# Fitting a nanobody to the terminase small subunit

How does a protein hold on to a surface that is part helix, part loop, and crowded with charge? That is the problem posed by our target, the terminase small subunit. Its few hydrophobic side chains at this site lie among acids, bases and exposed backbone, and any polar group that a binder takes out of water needs a new partner.

Here is the target: MTKTKKQIKMEKLKRELRFLIDEDNEIEVEKVDRYLNLVSIFYDLDKSIKDKGVMVETVNANQTFLKENPAVTAKTKVNASLLKLDVFFDKKREEYEAKMAKSNEIDEEDFT

And here is the starting nanobody: DVQLVESGGGLVQPGGSLRLSCAASGFTFSFYAMGWFRQAPGKEREFIGAIRQGGDRTFYAVSVKGRFTISRDNSKNTLYLQMNSLRPEDTAVYYCAARGENMGSGRIKYYWGQGTLVTVSS

We number sequentially along each chain, without an antibody numbering scheme. Every structure here is a model and every effect on binding an estimate, with none tested by experiment.

At the outset, the binder's first recognition loop, CDR1, lies against the target helices bearing Phe19 and Tyr96. CDR2 follows the target loop around Ile106, CDR3 reaches from target Phe19 to Phe111, and framework residues help enclose Phe111. Each trial edits the best design so far, the incumbent, and is judged against it.

## 1. A97W

We begin in the binder's framework with A97W, where Ala97 rests against target Phe111. Computed binding goes down, and we keep alanine. The variant cannot be placed reliably on the target, but a bulky indole probably takes up room that Phe111 needs.

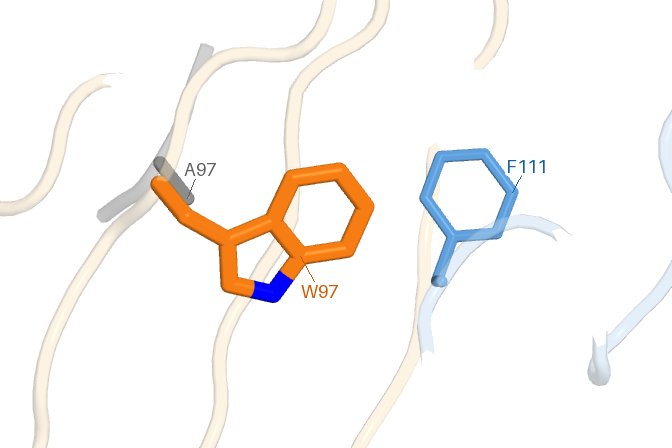
A97W beside target Phe111, with the old side chain in gray, the new one in orange and the target in blue. Here and below, any dashes link polar atoms that lie close in one sampled model; the text goes by what most predictions agree on, which may be fewer bonds.

## 2. N102R

Asn102, in the binder's CDR3, hydrogen-bonds to the backbone of target Arg18, Phe19 and Ile21. N102R is predicted to be strongly deleterious, so asparagine stays. No dependable complex emerges. Presumably a short amide fits this stretch of backbone at a distance that long, charged arginine cannot match.

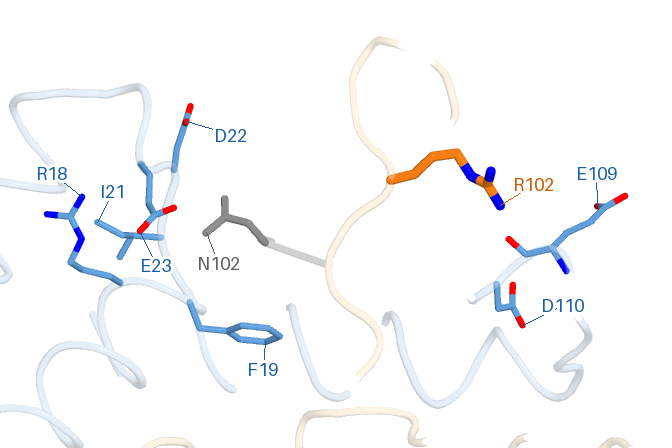
N102R laid onto the incumbent's pose, near target Arg18, Phe19 and Ile21.

## 3. F59V

F59V shrinks a CDR2 residue whose ring lies along target Ile106, Asp107 and Glu108. The edit is predicted to be neutral, and the incumbent stands. Valine still meets Ile106 and Asp107 but loses Glu108, while binder Phe47 loses target Phe111. Those lost contacts appear dispensable here.

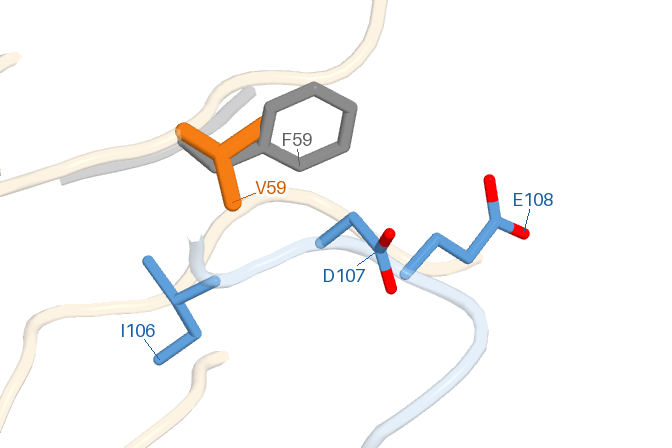
F59V with target Ile106, Asp107 and Glu108.

## 4. F59I

F59I replaces the same ring, against the same target loop, with isoleucine. Computed binding holds level, and Phe59 remains. Like valine, isoleucine reaches target Ile106 and Asp107; elsewhere, binder Thr28 settles against target Glu16. Together, the two edits suggest that a smaller hydrophobic side chain suffices at this position.

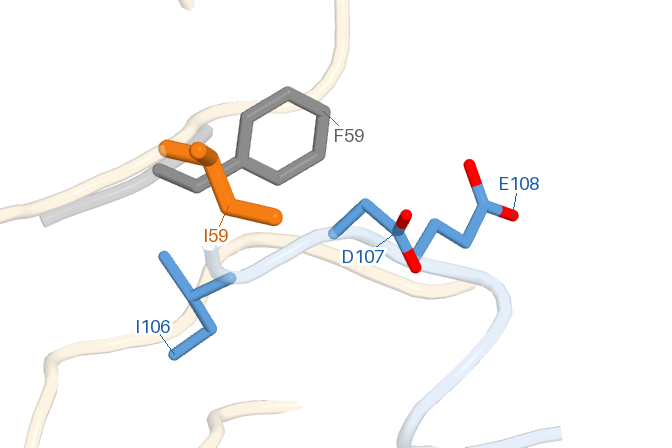
F59I with target Ile106, Asp107 and Glu108.

## 5. R57K

Arg57 in CDR2 leans on target Asn104 and hydrogen-bonds to its backbone. R57K comes out about equal by the score and is not adopted. Lysine preserves the charge and the hydrogen bond but gives up the packing, which seems to contribute little.

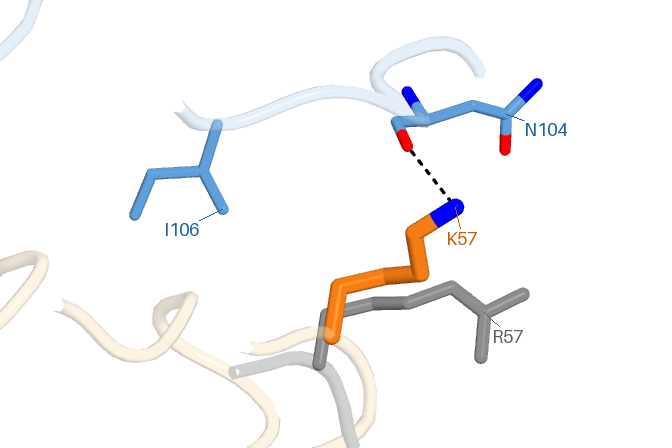
R57K near target Asn104 and Ile106.

## 6. Y32F/M103L

Now consider Y32F/M103L. Tyr32 in CDR1 touches target Phe19. Met103 in CDR3 makes a backbone-to-backbone hydrogen bond with that same residue and nestles among target Leu20, Glu95, Tyr96 and Lys99.

This variant is expected to be a weaker binder, and we set it aside. Its placement is uncertain. The missing hydroxyl could matter, as could leucine's shorter, branched shape, but the pair does not let us separate them.

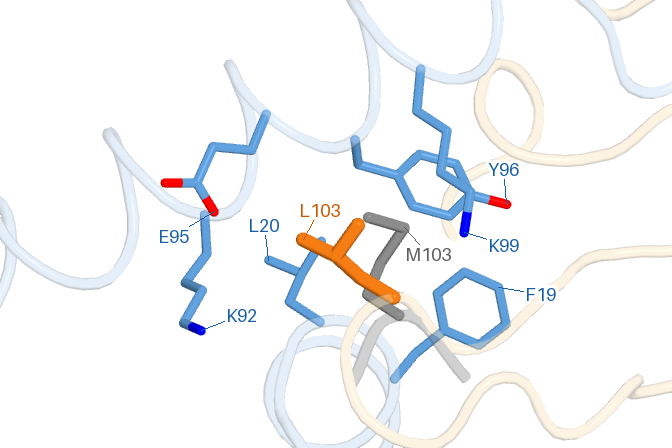
M103L among target Phe19, Leu20, Glu95, Tyr96 and Lys99.

## 7. E101Y

Glu101 in CDR3 forms a salt bridge with target Lys99. With E101Y, computed binding goes down sharply, so glutamate stays. We have no trustworthy pose to inspect, and either the loss of charge or the bulk of the ring could be responsible.

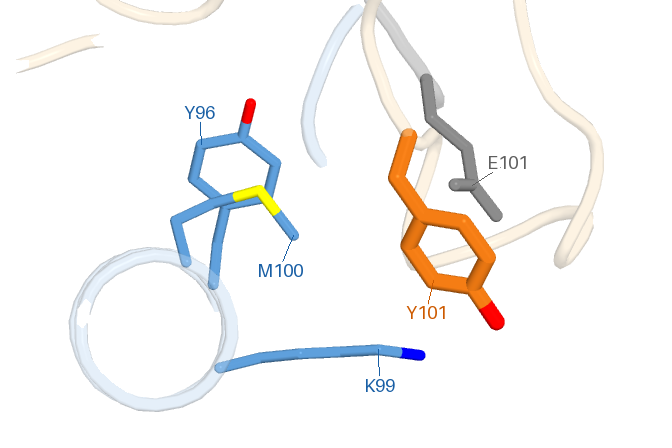
E101Y near target Tyr96, Lys99 and Met100.

## 8. E101G

E101G removes the side chain that pairs with target Lys99 altogether. The variant is far inferior by the score and is discarded, again without a reliable pose. Glycine may also loosen the loop, but since a large and a tiny replacement both suffer, the simplest shared explanation is the missing carboxylate.

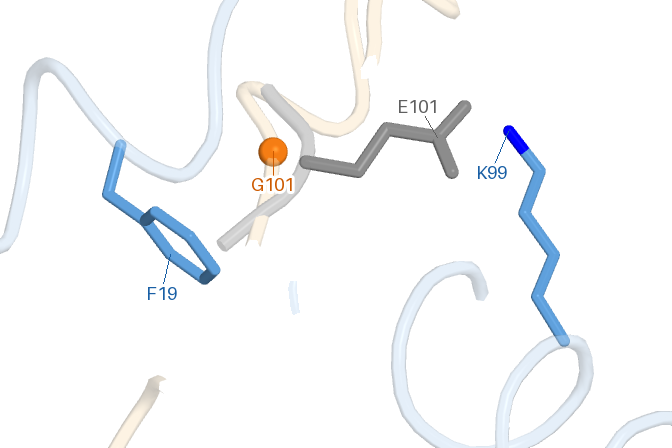
E101G with target Phe19 and Lys99.

## 9. Y32I/M34I

Y32I/M34I alters CDR1, where Tyr32 lies against target Phe19 and Met34 only grazes target Phe111. The pair is predicted to be highly deleterious, and neither edit is kept. The new contacts are unresolved. Losing an aromatic partner for Phe19 is one possible cause; distorting the loop with beta-branched residues is another.

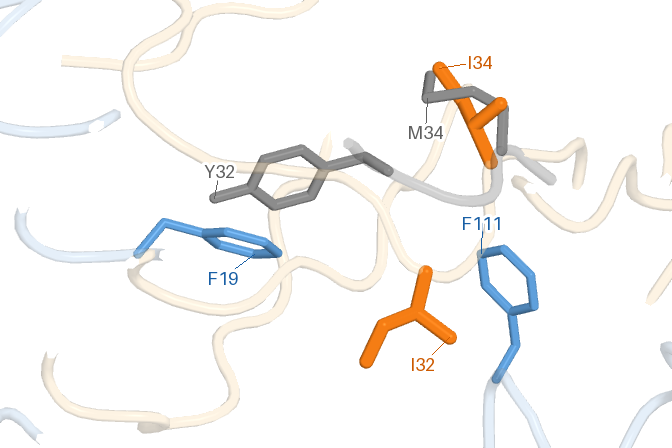
Y32I/M34I laid onto the incumbent's pose, with target Phe19 and Phe111.

## 10. Y110R

Binder Tyr110, in CDR3, brushes the target's terminal Asp110, Phe111 and Thr112. Y110R leaves computed binding about where it was, and the incumbent holds.

Arginine hydrogen-bonds to the backbone of target Asp110 and lies against Phe111 and Thr112, while binder Phe47 picks up target Asp107. However, binder Val2 loses target Arg15, and binder Asp1 loses both its salt bridge to target Lys3 and its like-charge approach to Glu11. Gains and losses may simply cancel.

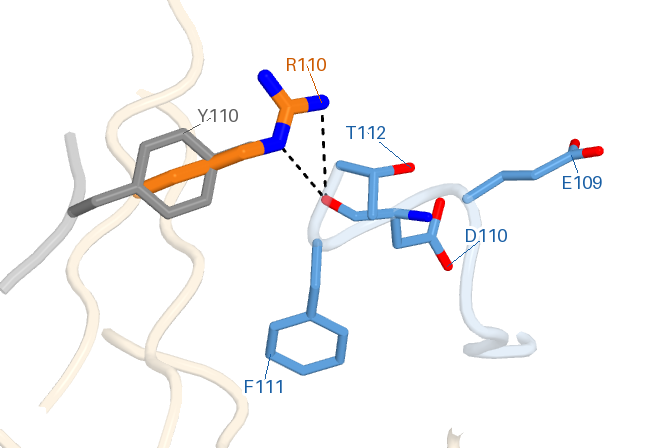
Y110R beside target Asp110, Phe111 and Thr112.

## 11. F31D/K109R

F31D/K109R involves two loops. Phe31 in CDR1 sits among target Glu16, Phe19, Leu20 and Tyr96, with a backbone hydrogen bond to Tyr96. Lys109 in CDR3 has no persistent target partner.

Computed binding goes down, and we drop both edits. No pose is convincing. Putting a carboxylate beside hydrophobic residues and another acid is the natural suspect, although neither edit is tested alone.

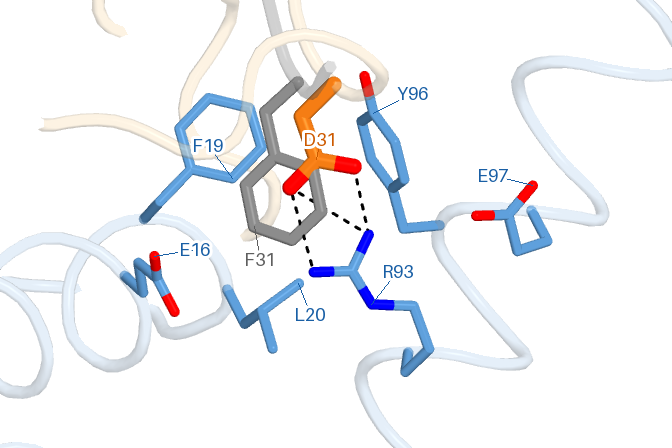
F31D among target Glu16, Phe19, Leu20 and Tyr96.

## 12. Q53I

Gln53 in CDR2 makes only glancing contact with target Tyr96 and Met100. Q53I is predicted to be deleterious, so glutamine remains. The variant's position on the target is unclear, and such light starting contacts do not explain the result.

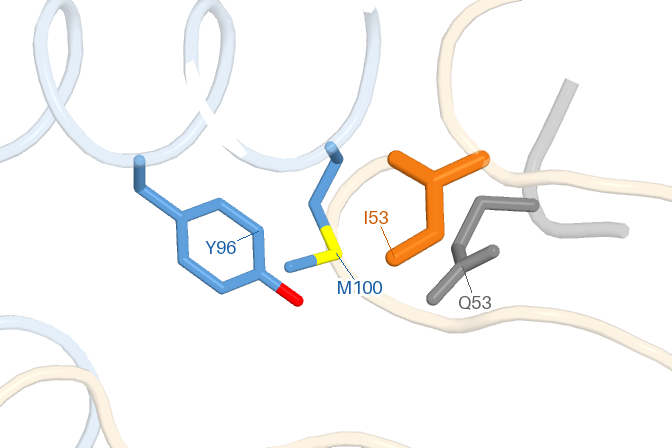
Q53I near target Tyr96 and Met100.

## 13. F27S

F27S puts a small polar residue in CDR1, where Phe27 scarcely reaches target Lys12. The variant is expected to be a much weaker binder and is rejected. It has no well-defined pose. A phenylalanine here often supports the fold of CDR1, so serine may unsettle the loop that presents binder Phe31 and Tyr32.

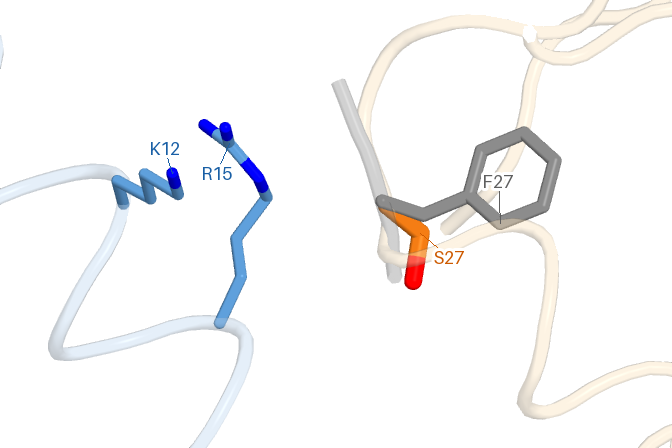
F27S with target Lys12 and Arg15.

## 14. M103F

M103F returns us to the CDR3 methionine lodged among target Leu20, Glu95, Tyr96 and Lys99. Computed binding goes up, and this variant becomes the incumbent.

Phenylalanine keeps the same neighbors and the backbone hydrogen bond to target Phe19. The likely difference is fit: a broad, rigid ring may fill the space between the helices more fully, with less flexibility to surrender than methionine.

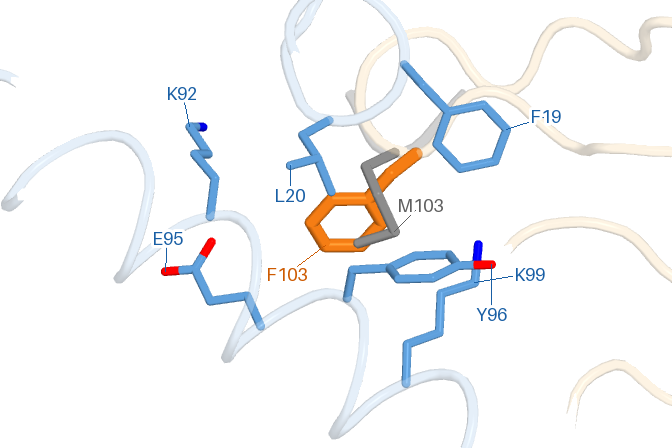
M103F among target Phe19, Leu20, Glu95, Tyr96 and Lys99.

## 15. R57S/R107K

R57S/R107K replaces two binder arginines. In the incumbent's model, Arg57 now forms a salt bridge with target Glu105, while Arg107 in CDR3 pairs with target Asp24. The variant is superior by the score, and both edits carry forward.

Ser57 hydrogen-bonds to the backbone of target Ile106, binder Arg52 gains contact with Ile106, and Lys107 preserves the bridge to Asp24. A small serine may let the target loop settle closer, but we cannot credit either edit separately.

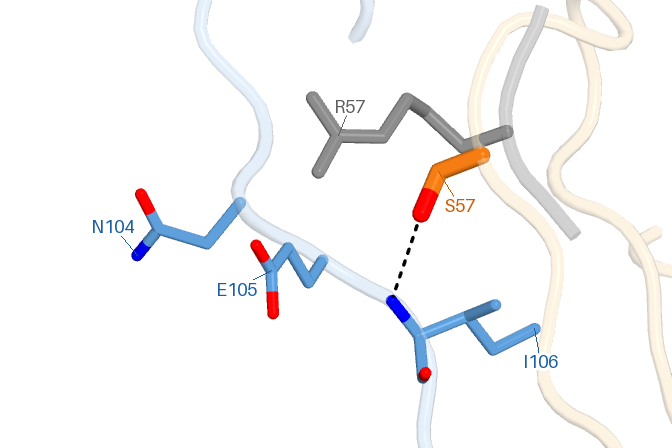
R57S beside target Asn104, Glu105 and Ile106.

## 16. Y110A

Y110A trims the binder tyrosine that now skims target Phe111 and Thr112. The edit is predicted to be deleterious, and Tyr110 stays.

Alanine makes no lasting target contact. Binder residues 102 to 104 gain contacts with target Phe19, but binder Val2 and Gly26 both release target Arg15, and binder Asp1 no longer has its charge close to target Glu11. Since arginine was tolerated, this position may need enough length to reach the target's tail.

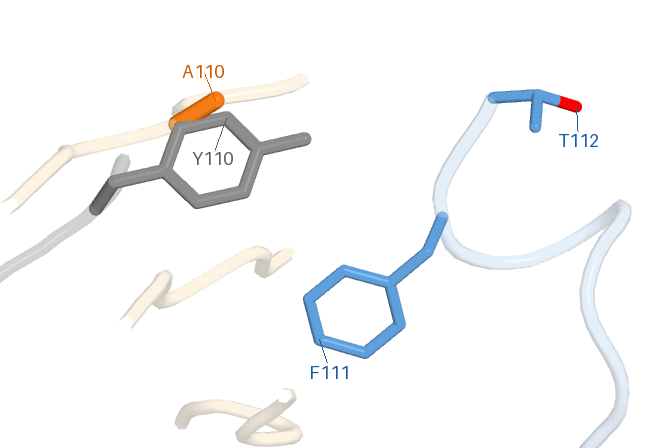
Y110A with target Phe111 and Thr112.

## 17. S105N

Ser105 in CDR3 sits at the fringe of the target loop running from Ile21 to Asp24. With S105N, the design is expected to be a stronger binder, and it takes over as incumbent. Asparagine rests against target Asp22 and hydrogen-bonds to it. Its extra reach plausibly turns a near miss into a polar contact without adding negative charge beside an acidic loop.

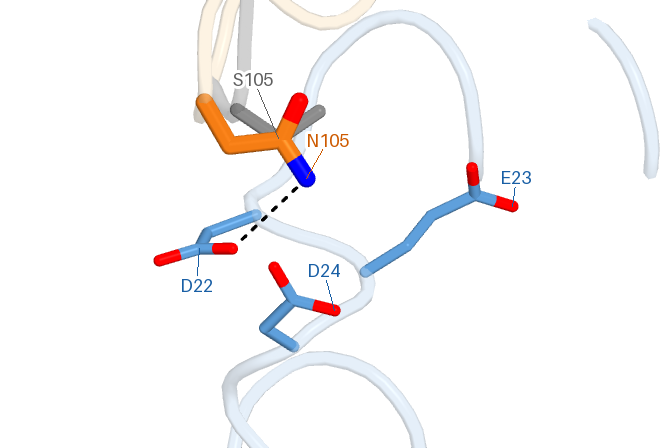
S105N beside target Asp22, Glu23 and Asp24.

## 18. E101I/G104Y

E101I/G104Y changes the CDR3 glutamate paired with target Lys99, along with a glycine lightly touching target residues 19 to 22. Computed binding goes down steeply, and the incumbent is unchanged. No credible pose results. Losing the salt bridge would fit the other edits at 101, though a tyrosine in place of glycine could also crowd or strain the loop.

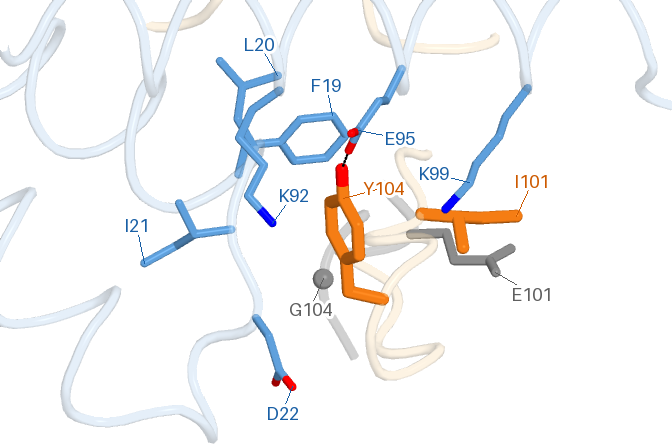
E101I/G104Y near target Phe19, Leu20, Ile21, Asp22 and Lys99.

## 19. I51F

I51F enlarges a CDR2 residue that has only marginal contact with target Ile106. By the score it is far inferior, so isoleucine stays. The complex is too uncertain to read. This position usually faces a nanobody's core, where a larger ring might displace the neighboring binder residues Ala50 and Arg52.

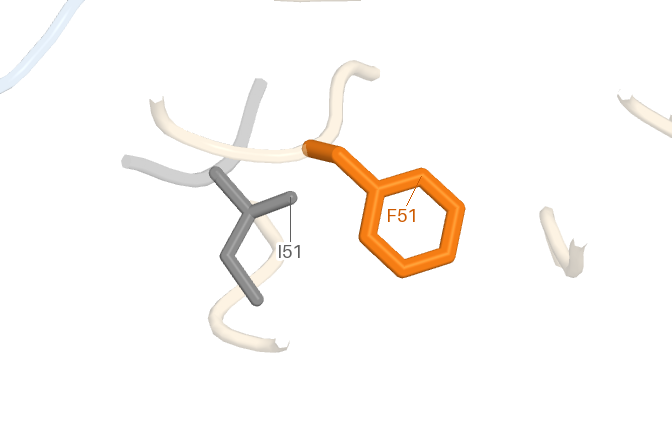
I51F, with no target residue close enough to be drawn.

## The resulting design and the target's preferences

The best design overall comes from trial 17 and carries R57S/M103F/S105N/R107K. It is far superior to the start by the score, and its interface is predicted with moderate confidence.

Here is its sequence: DVQLVESGGGLVQPGGSLRLSCAASGFTFSFYAMGWFRQAPGKEREFIGAIRQGGDSTFYAVSVKGRFTISRDNSKNTLYLQMNSLRPEDTAVYYCAARGENFGNGKIKYYWGQGTLVTVSS

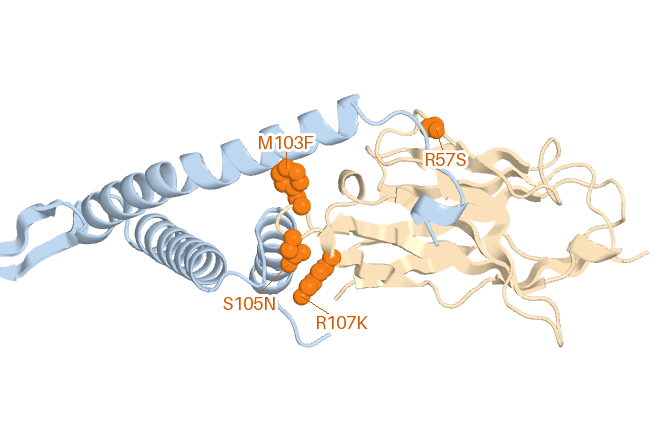
The whole final complex, with the target in pale blue, the binder in pale orange and the side chains that differ from the start as orange spheres.

So what does this target want? At its helices, the predictions favor aromatic side chains: binder Phe31, Tyr32 and Phe103 around target Phe19, Leu20 and Tyr96, although only position 103 is tested alone. At its tail, they favor room for Phe111, with small binder Ala97 in a pocket that includes Phe37 and Phe47, and a long side chain at binder position 110. Binder position 59 accepts several hydrophobic shapes.

Among the binder's polar residues, the predictions favor an acid at 101 for target Lys99, a short amide at 102 for the target backbone, and another at 105 for target Asp22. A base at 107 pairs with target Asp24, and serine at 57 is favored in combination with Lys107.

They argue against adding bulk at binder positions 97 and 102, removing the charge at 101, and probably placing an acid at 31. They also favor keeping binder Phe27, Ile51 and Gln53, which remind us that a residue with little target contact is not necessarily free to change.